A site built from helices poses a problem of mixed chemistry. On this target, a bacterial YlbF family regulator, methionines, valines and aromatic rings lie among glutamines and charged side chains. A binder has to cover the nonpolar surface while leaving the polar groups either a partner or access to water.

The target sequence was: METTIEETAVMQKTRELCQAILDQPNMQSVQRRVKTFMGDEKARGQYDDVVSKGQALQQKQQMSVPLSGEEIADFEQHREALLQNPVAREFMDAQEEMHSVQHTIQQYVTKTLELGRLPTEEDLNGGCCGGHSSCGCGH

The starting binder was a 117-residue nanobody, numbered sequentially along its chain: QVQLQESGGGLVQAGGSLRLSCKASGITVPLSLMTWYRQAPGKERELVALIFVFGITYTVDSVKGRFTISRDNVQNTVYLEMNNLKPEDTAVYYCNAVDRRDLLGYWGQGTQVTVSS

The structures and binding effects described here, however plausible, were computed rather than measured. Each variant was made from, and compared with, the working design, meaning the best one up to that point.

## Variant 1: positions 30 and 100

On changing proline 30 to alanine and arginine 100 to phenylalanine, predicted binding was essentially unaffected. In CDR1, Ala30 lost the backbone hydrogen bond that proline had made to target Gln102. In CDR3, Phe100 exchanged arginine's hydrogen bond to target His99 for packing against Tyr47, Met92 and Gln95, while binder Arg101 took over the bond to His99. Gains and losses may have cancelled, and neither substitution was kept.

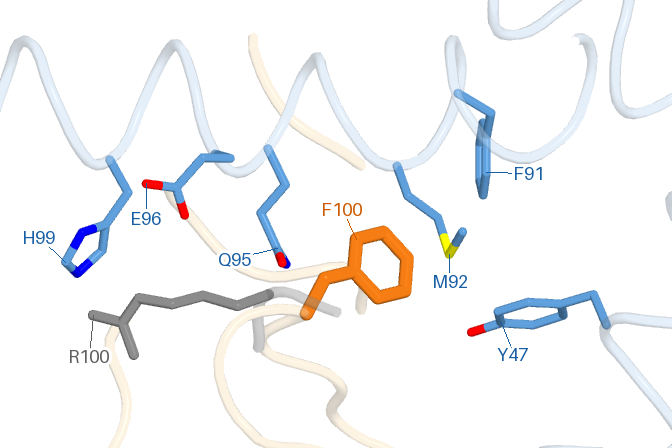
Arginine 100 to phenylalanine, with the old side chain in gray, the new one in orange, and target residues including Tyr47, Met92, Gln95 and His99 in blue. Throughout, dashed lines are the polar contacts of just the one model drawn; the text follows the consensus of the predictions, so the two can differ.

## Variant 2: positions 54 and 58

Predicted affinity after changing phenylalanine 54 to tyrosine and tyrosine 58 to leucine stood far below that of the working design. Both CDR2 rings had rested on target methionines, Phe54 on Met27 and Met98, and Tyr58 on Met38. The variant could not be placed reliably on the target and was dropped, with neither substitution separable as the cause.

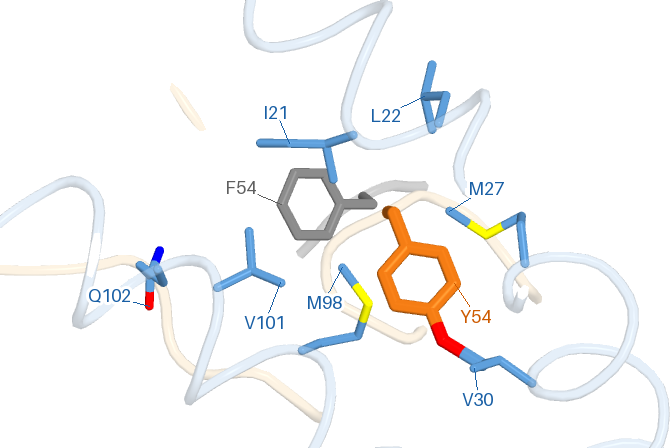
Phenylalanine 54 to tyrosine, near target Ile21, Met27 and Met98.

## Variant 3: position 103

Once leucine 103 to arginine was introduced, the nanobody became a much weaker binder in the prediction. Leu103, in CDR3, had nestled against target Tyr47, Val50 and Met92. No dependable binding geometry emerged with arginine, probably because a long, charged side chain suited this largely nonpolar patch poorly. Leucine stayed.

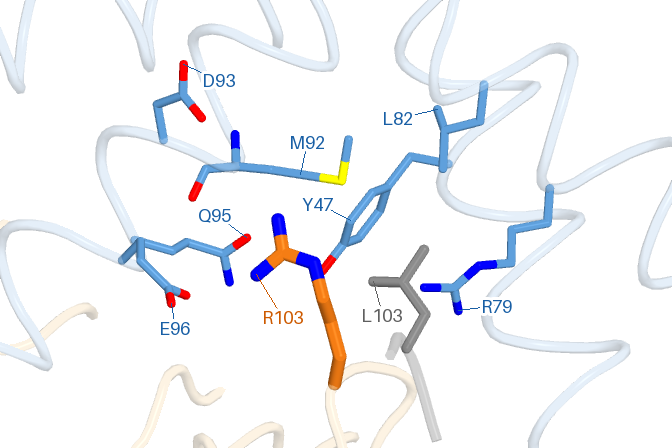
Leucine 103 to arginine, with target Tyr47, Arg79 and Met92.

## Variant 4: position 56

The variant changing isoleucine 56 to threonine was predicted to be a far weaker binder. Ile56, in CDR2, had lain against target Val30 and Gln31, whereas the variant's placement was uncertain. Threonine keeps the branched shape but is smaller and carries a hydroxyl, which suggested that nonpolar bulk mattered here. Isoleucine was retained.

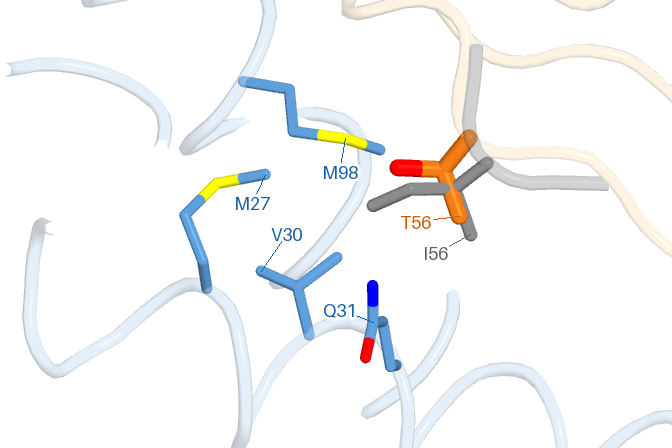
Isoleucine 56 to threonine, beside target Met27, Val30, Gln31 and Met98.

## Variant 5: positions 33 and 58

Following the substitutions leucine 33 to tyrosine and tyrosine 58 to phenylalanine, the nanobody was expected to bind much less tightly. Leu33, in CDR1, had touched target Phe91 and Gln95, and Tyr58 had covered target Met38. No trustworthy complex was obtained to show which change did the harm, and both were discarded.

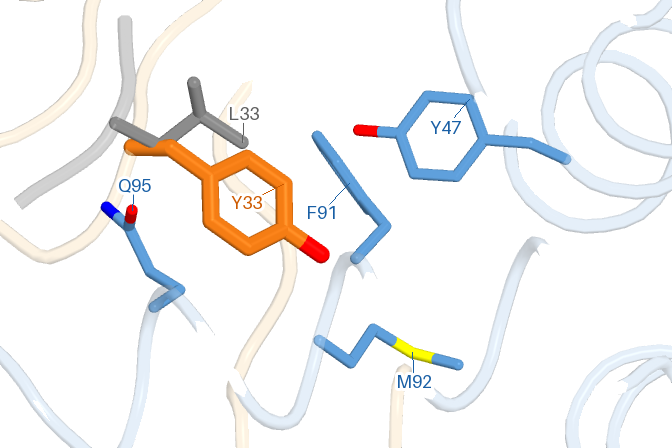
Leucine 33 to tyrosine, with target Tyr47, Phe91, Met92 and Gln95.

## Variant 6: positions 33 and 59

Changing leucine 33 to phenylalanine and threonine 59 to valine brought an improvement in computed affinity. Phe33 kept the contacts with target Phe91 and Gln95 and also reached Tyr47, while binder Arg100 gained packing against target Glu96. Position 59, in CDR2, made no lasting target contact before or after. A better fit among aromatic rings was thus the likelier explanation, though Val59 may have acted indirectly. Both substitutions entered the working design.

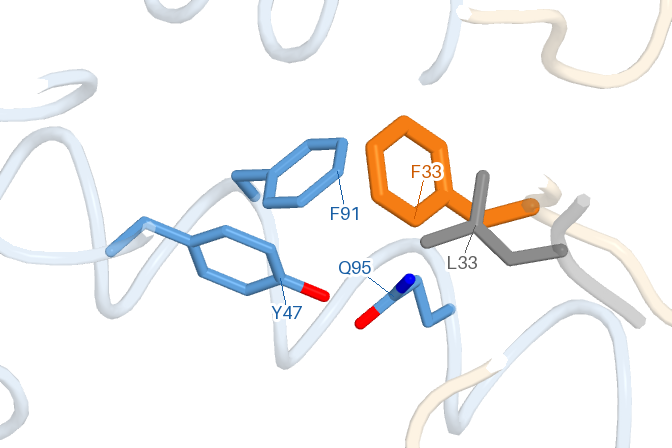
Leucine 33 to phenylalanine, with target Tyr47, Phe91 and Gln95.

## Variant 7: position 50

On changing leucine 50 to valine, modelled binding stayed about the same. The shorter CDR2 side chain still met target Met38. Nearby, binder Phe33 traded target Gln95 for Met38, and binder Phe52 lost target Phe91. The packing appeared to adjust without net benefit, so Leu50 remained.

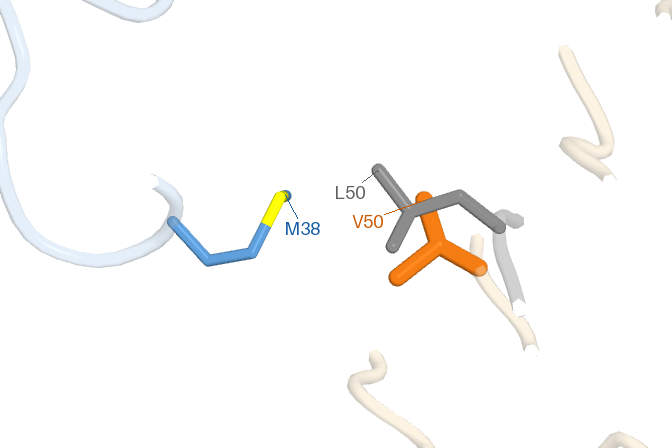
Leucine 50 to valine, beside target Met38.

## Variant 8: position 103

Predicted affinity after changing leucine 103 to glutamine fell far below that of the working design. Leucine's contacts with target Val50 and Met92 vanished, and glutamine found no steady partner. The nanobody shifted, its Arg101 forming a salt bridge with target Asp93 and its Phe52 leaving target Val34 and Phe91. Since a neutral polar residue had now failed alongside a charged one, the position probably needed hydrophobic character. Leu103 was kept.

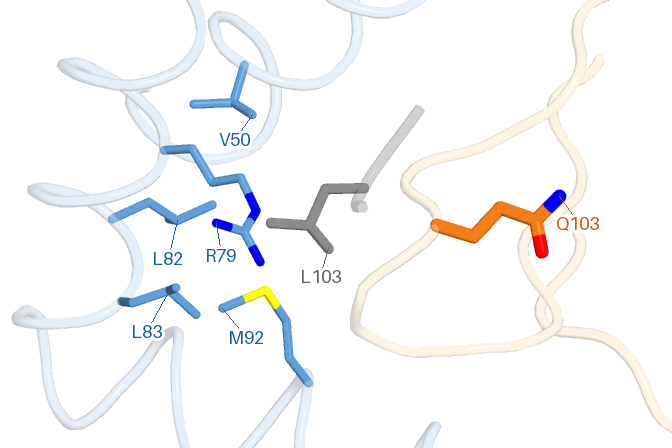
Leucine 103 to glutamine, with target Val50, Leu82 and Met92.

## Variant 9: position 33

Once phenylalanine 33 to tyrosine was introduced, the nanobody became a far weaker predicted binder. Phe33 had sat against target Tyr47, Phe91 and Gln95, but a single added hydroxyl left no convincing bound arrangement. That group may have lacked room or been buried without a hydrogen bond partner. Phenylalanine stayed, and the result suggested that Tyr33 could also have accounted for variant 5.

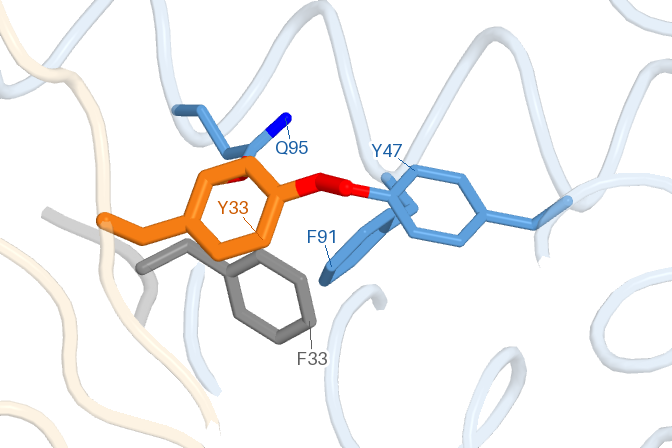
Phenylalanine 33 to tyrosine, with target Tyr47, Phe91 and Gln95.

## Variant 10: positions 54 and 100

The variant combining phenylalanine 54 to arginine with arginine 100 to serine was computed to be a much weaker binder. Phe54 had contacted target Leu22 and Met27. Arg100 had lain along target Gln95, with a salt bridge to Glu96 and a hydrogen bond to His99. Either putting charge on a nonpolar patch or removing those polar links could have been costly, but the complex was too uncertain to tell. Neither change was kept.

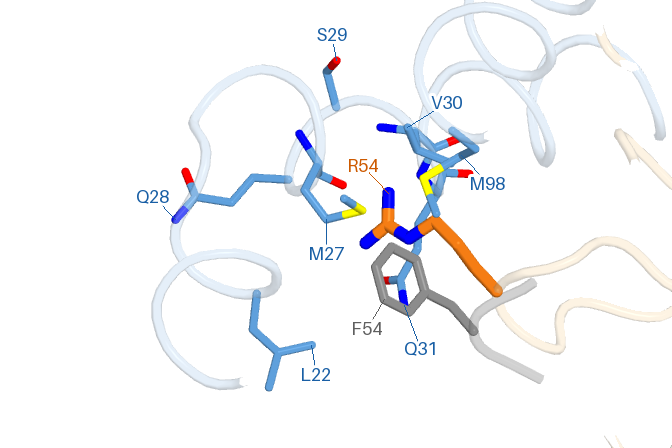
Phenylalanine 54 to arginine, laid onto the earlier design's pose near target Leu22, Met27 and Met98.

## Variant 11: positions 104 and 105

Following the substitutions leucine 104 to tyrosine and glycine 105 to aspartate, the nanobody was expected to bind far less tightly. In CDR3, Leu104 had fitted against target Gly54 and Phe75, and the Gly105 backbone had hydrogen bonded to target Gln58. Larger side chains may have prevented this close approach, although no reliable structure was available to confirm it. The pair was set aside.

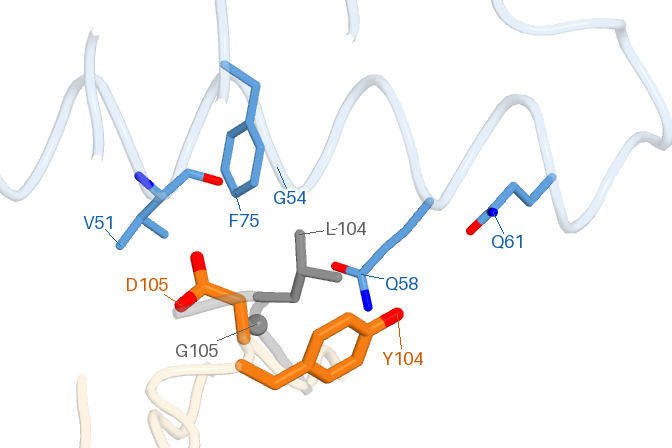
Leucine 104 to tyrosine and glycine 105 to aspartate, laid onto the earlier design's pose near target Gly54, Gln58 and Phe75.

## Variant 12: position 52

Changing phenylalanine 52 to leucine gave an improvement in predicted affinity. The CDR2 ring had touched target Val34, Phe91, Ala94 and Gln95, of which leucine retained only Gln95. Elsewhere, binder Pro30 regained its backbone hydrogen bond to target Gln102, and binder Ile56 reached target Met27. The local contacts did not explain the gain, but a smaller residue perhaps let its neighbours settle better. Leu52 was carried forward.

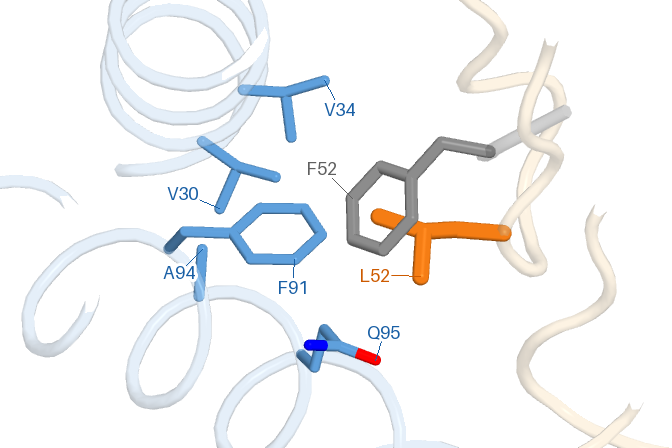
Phenylalanine 52 to leucine, with target Val34, Phe91, Ala94 and Gln95.

## Variant 13: positions 100 and 102

On changing arginine 100 to lysine and aspartate 102 to glutamate, predicted binding suffered greatly. Lys100 still touched target Glu96 and His99, but lacked arginine's salt bridge, hydrogen bond and contact with Gln95. Binder Asp102 had only grazed target Phe75 and Arg79, and glutamate grazed Phe75 alone. Loss of arginine's broad guanidinium group was a plausible cause, though it was not isolated. Conserving charge had not sufficed, and both substitutions were dropped.

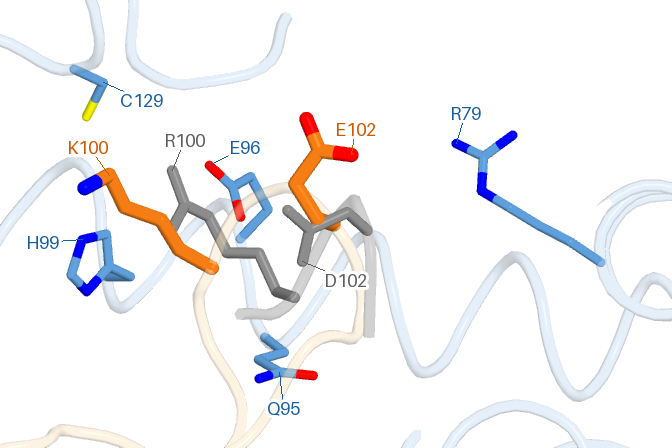
Arginine 100 to lysine and aspartate 102 to glutamate, with target Arg79, Gln95, Glu96 and His99.

## Variant 14: position 58

Computed affinity after changing tyrosine 58 to glutamate stood above that of the working design. Glu58 kept tyrosine's contacts with target Lys35 and Met38 but lost Val34. Binder Lys64 came close to the similarly charged target Lys35, while binder Pro30 and Ile56 lost their links to target Gln102 and Gln31, respectively. A negative charge near the lysines may have outweighed these costs, although no salt bridge was seen. Glu58 was adopted.

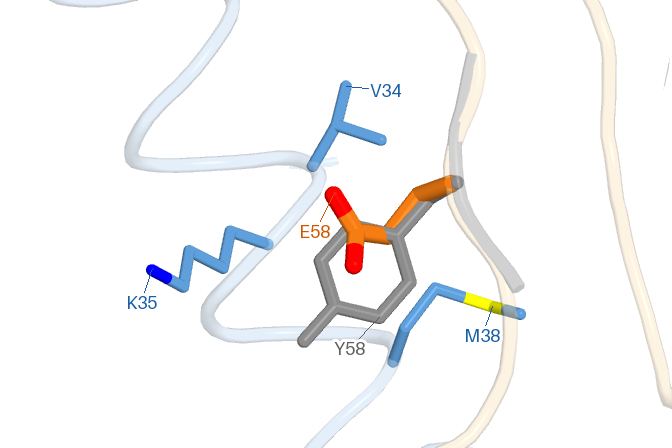
Tyrosine 58 to glutamate, beside target Val34, Lys35 and Met38.

## Variant 15: positions 54 and 105

Once phenylalanine 54 to tryptophan and glycine 105 to arginine were introduced, the nanobody became a much weaker binder in the prediction. Phe54 had lain among target Ile21, Met98, Val101 and Gln102, and Gly105 had held its backbone bond to target Gln58. The variant found no well-defined placement, possibly because one or both enlarged residues were crowded, and it was not kept.

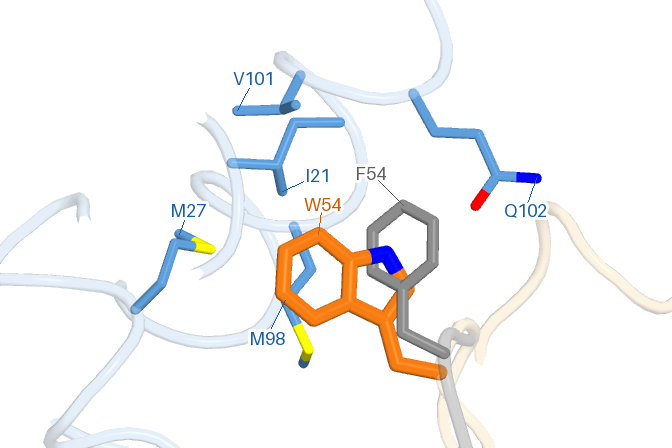
Phenylalanine 54 to tryptophan, among target Ile21, Met98, Val101 and Gln102.

## The resulting design and its interface

The best design overall was variant 14, which carried leucine 33 to phenylalanine, phenylalanine 52 to leucine, tyrosine 58 to glutamate and threonine 59 to valine. Its interface was modelled with confidence, and its predicted binding far exceeded that of the starting nanobody.

Its sequence was: QVQLQESGGGLVQAGGSLRLSCKASGITVPLSFMTWYRQAPGKERELVALILVFGITEVVDSVKGRFTISRDNVQNTVYLEMNNLKPEDTAVYYCNAVDRRDLLGYWGQGTQVTVSS

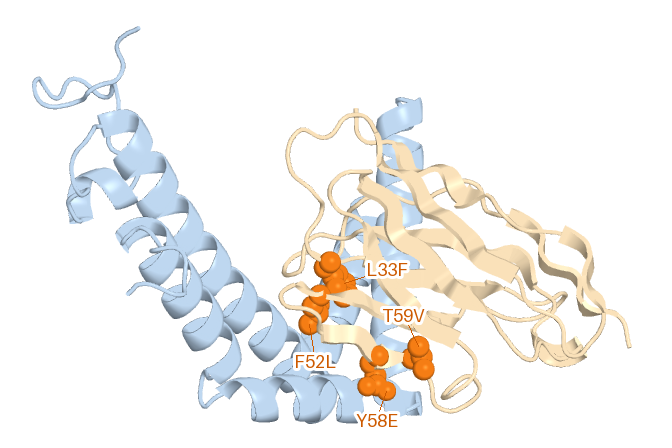
The whole final complex, with the target in pale blue, the binder in pale orange, and side chains that differ from the start as orange spheres.

The predictions favored nonpolar side chains of suitable size across the loops: Phe33 against target Phe91 and Gln95, Ile56 against target Met27 and Met98, and Leu103 against target Tyr47, Val50 and Met92. Leucine was preferred to phenylalanine at binder position 52, and either leucine or valine served at 50. Binder Phe54, Leu104 and Gly105 appeared worth preserving, although they were altered only in paired substitutions.

Among polar residues, the predictions favored Glu58 beside target Lys35, and Arg100 engaging target Glu96 and His99, though phenylalanine at 100 was tolerated in one pair. Framework Tyr37 and Trp107, never varied, supplied hydrogen bonds to target Asp48 and Gln55. The clearest thing to avoid was a polar or charged group at binder position 33, 56 or 103, where even the addition of one hydroxyl to Phe33 carried a large predicted cost.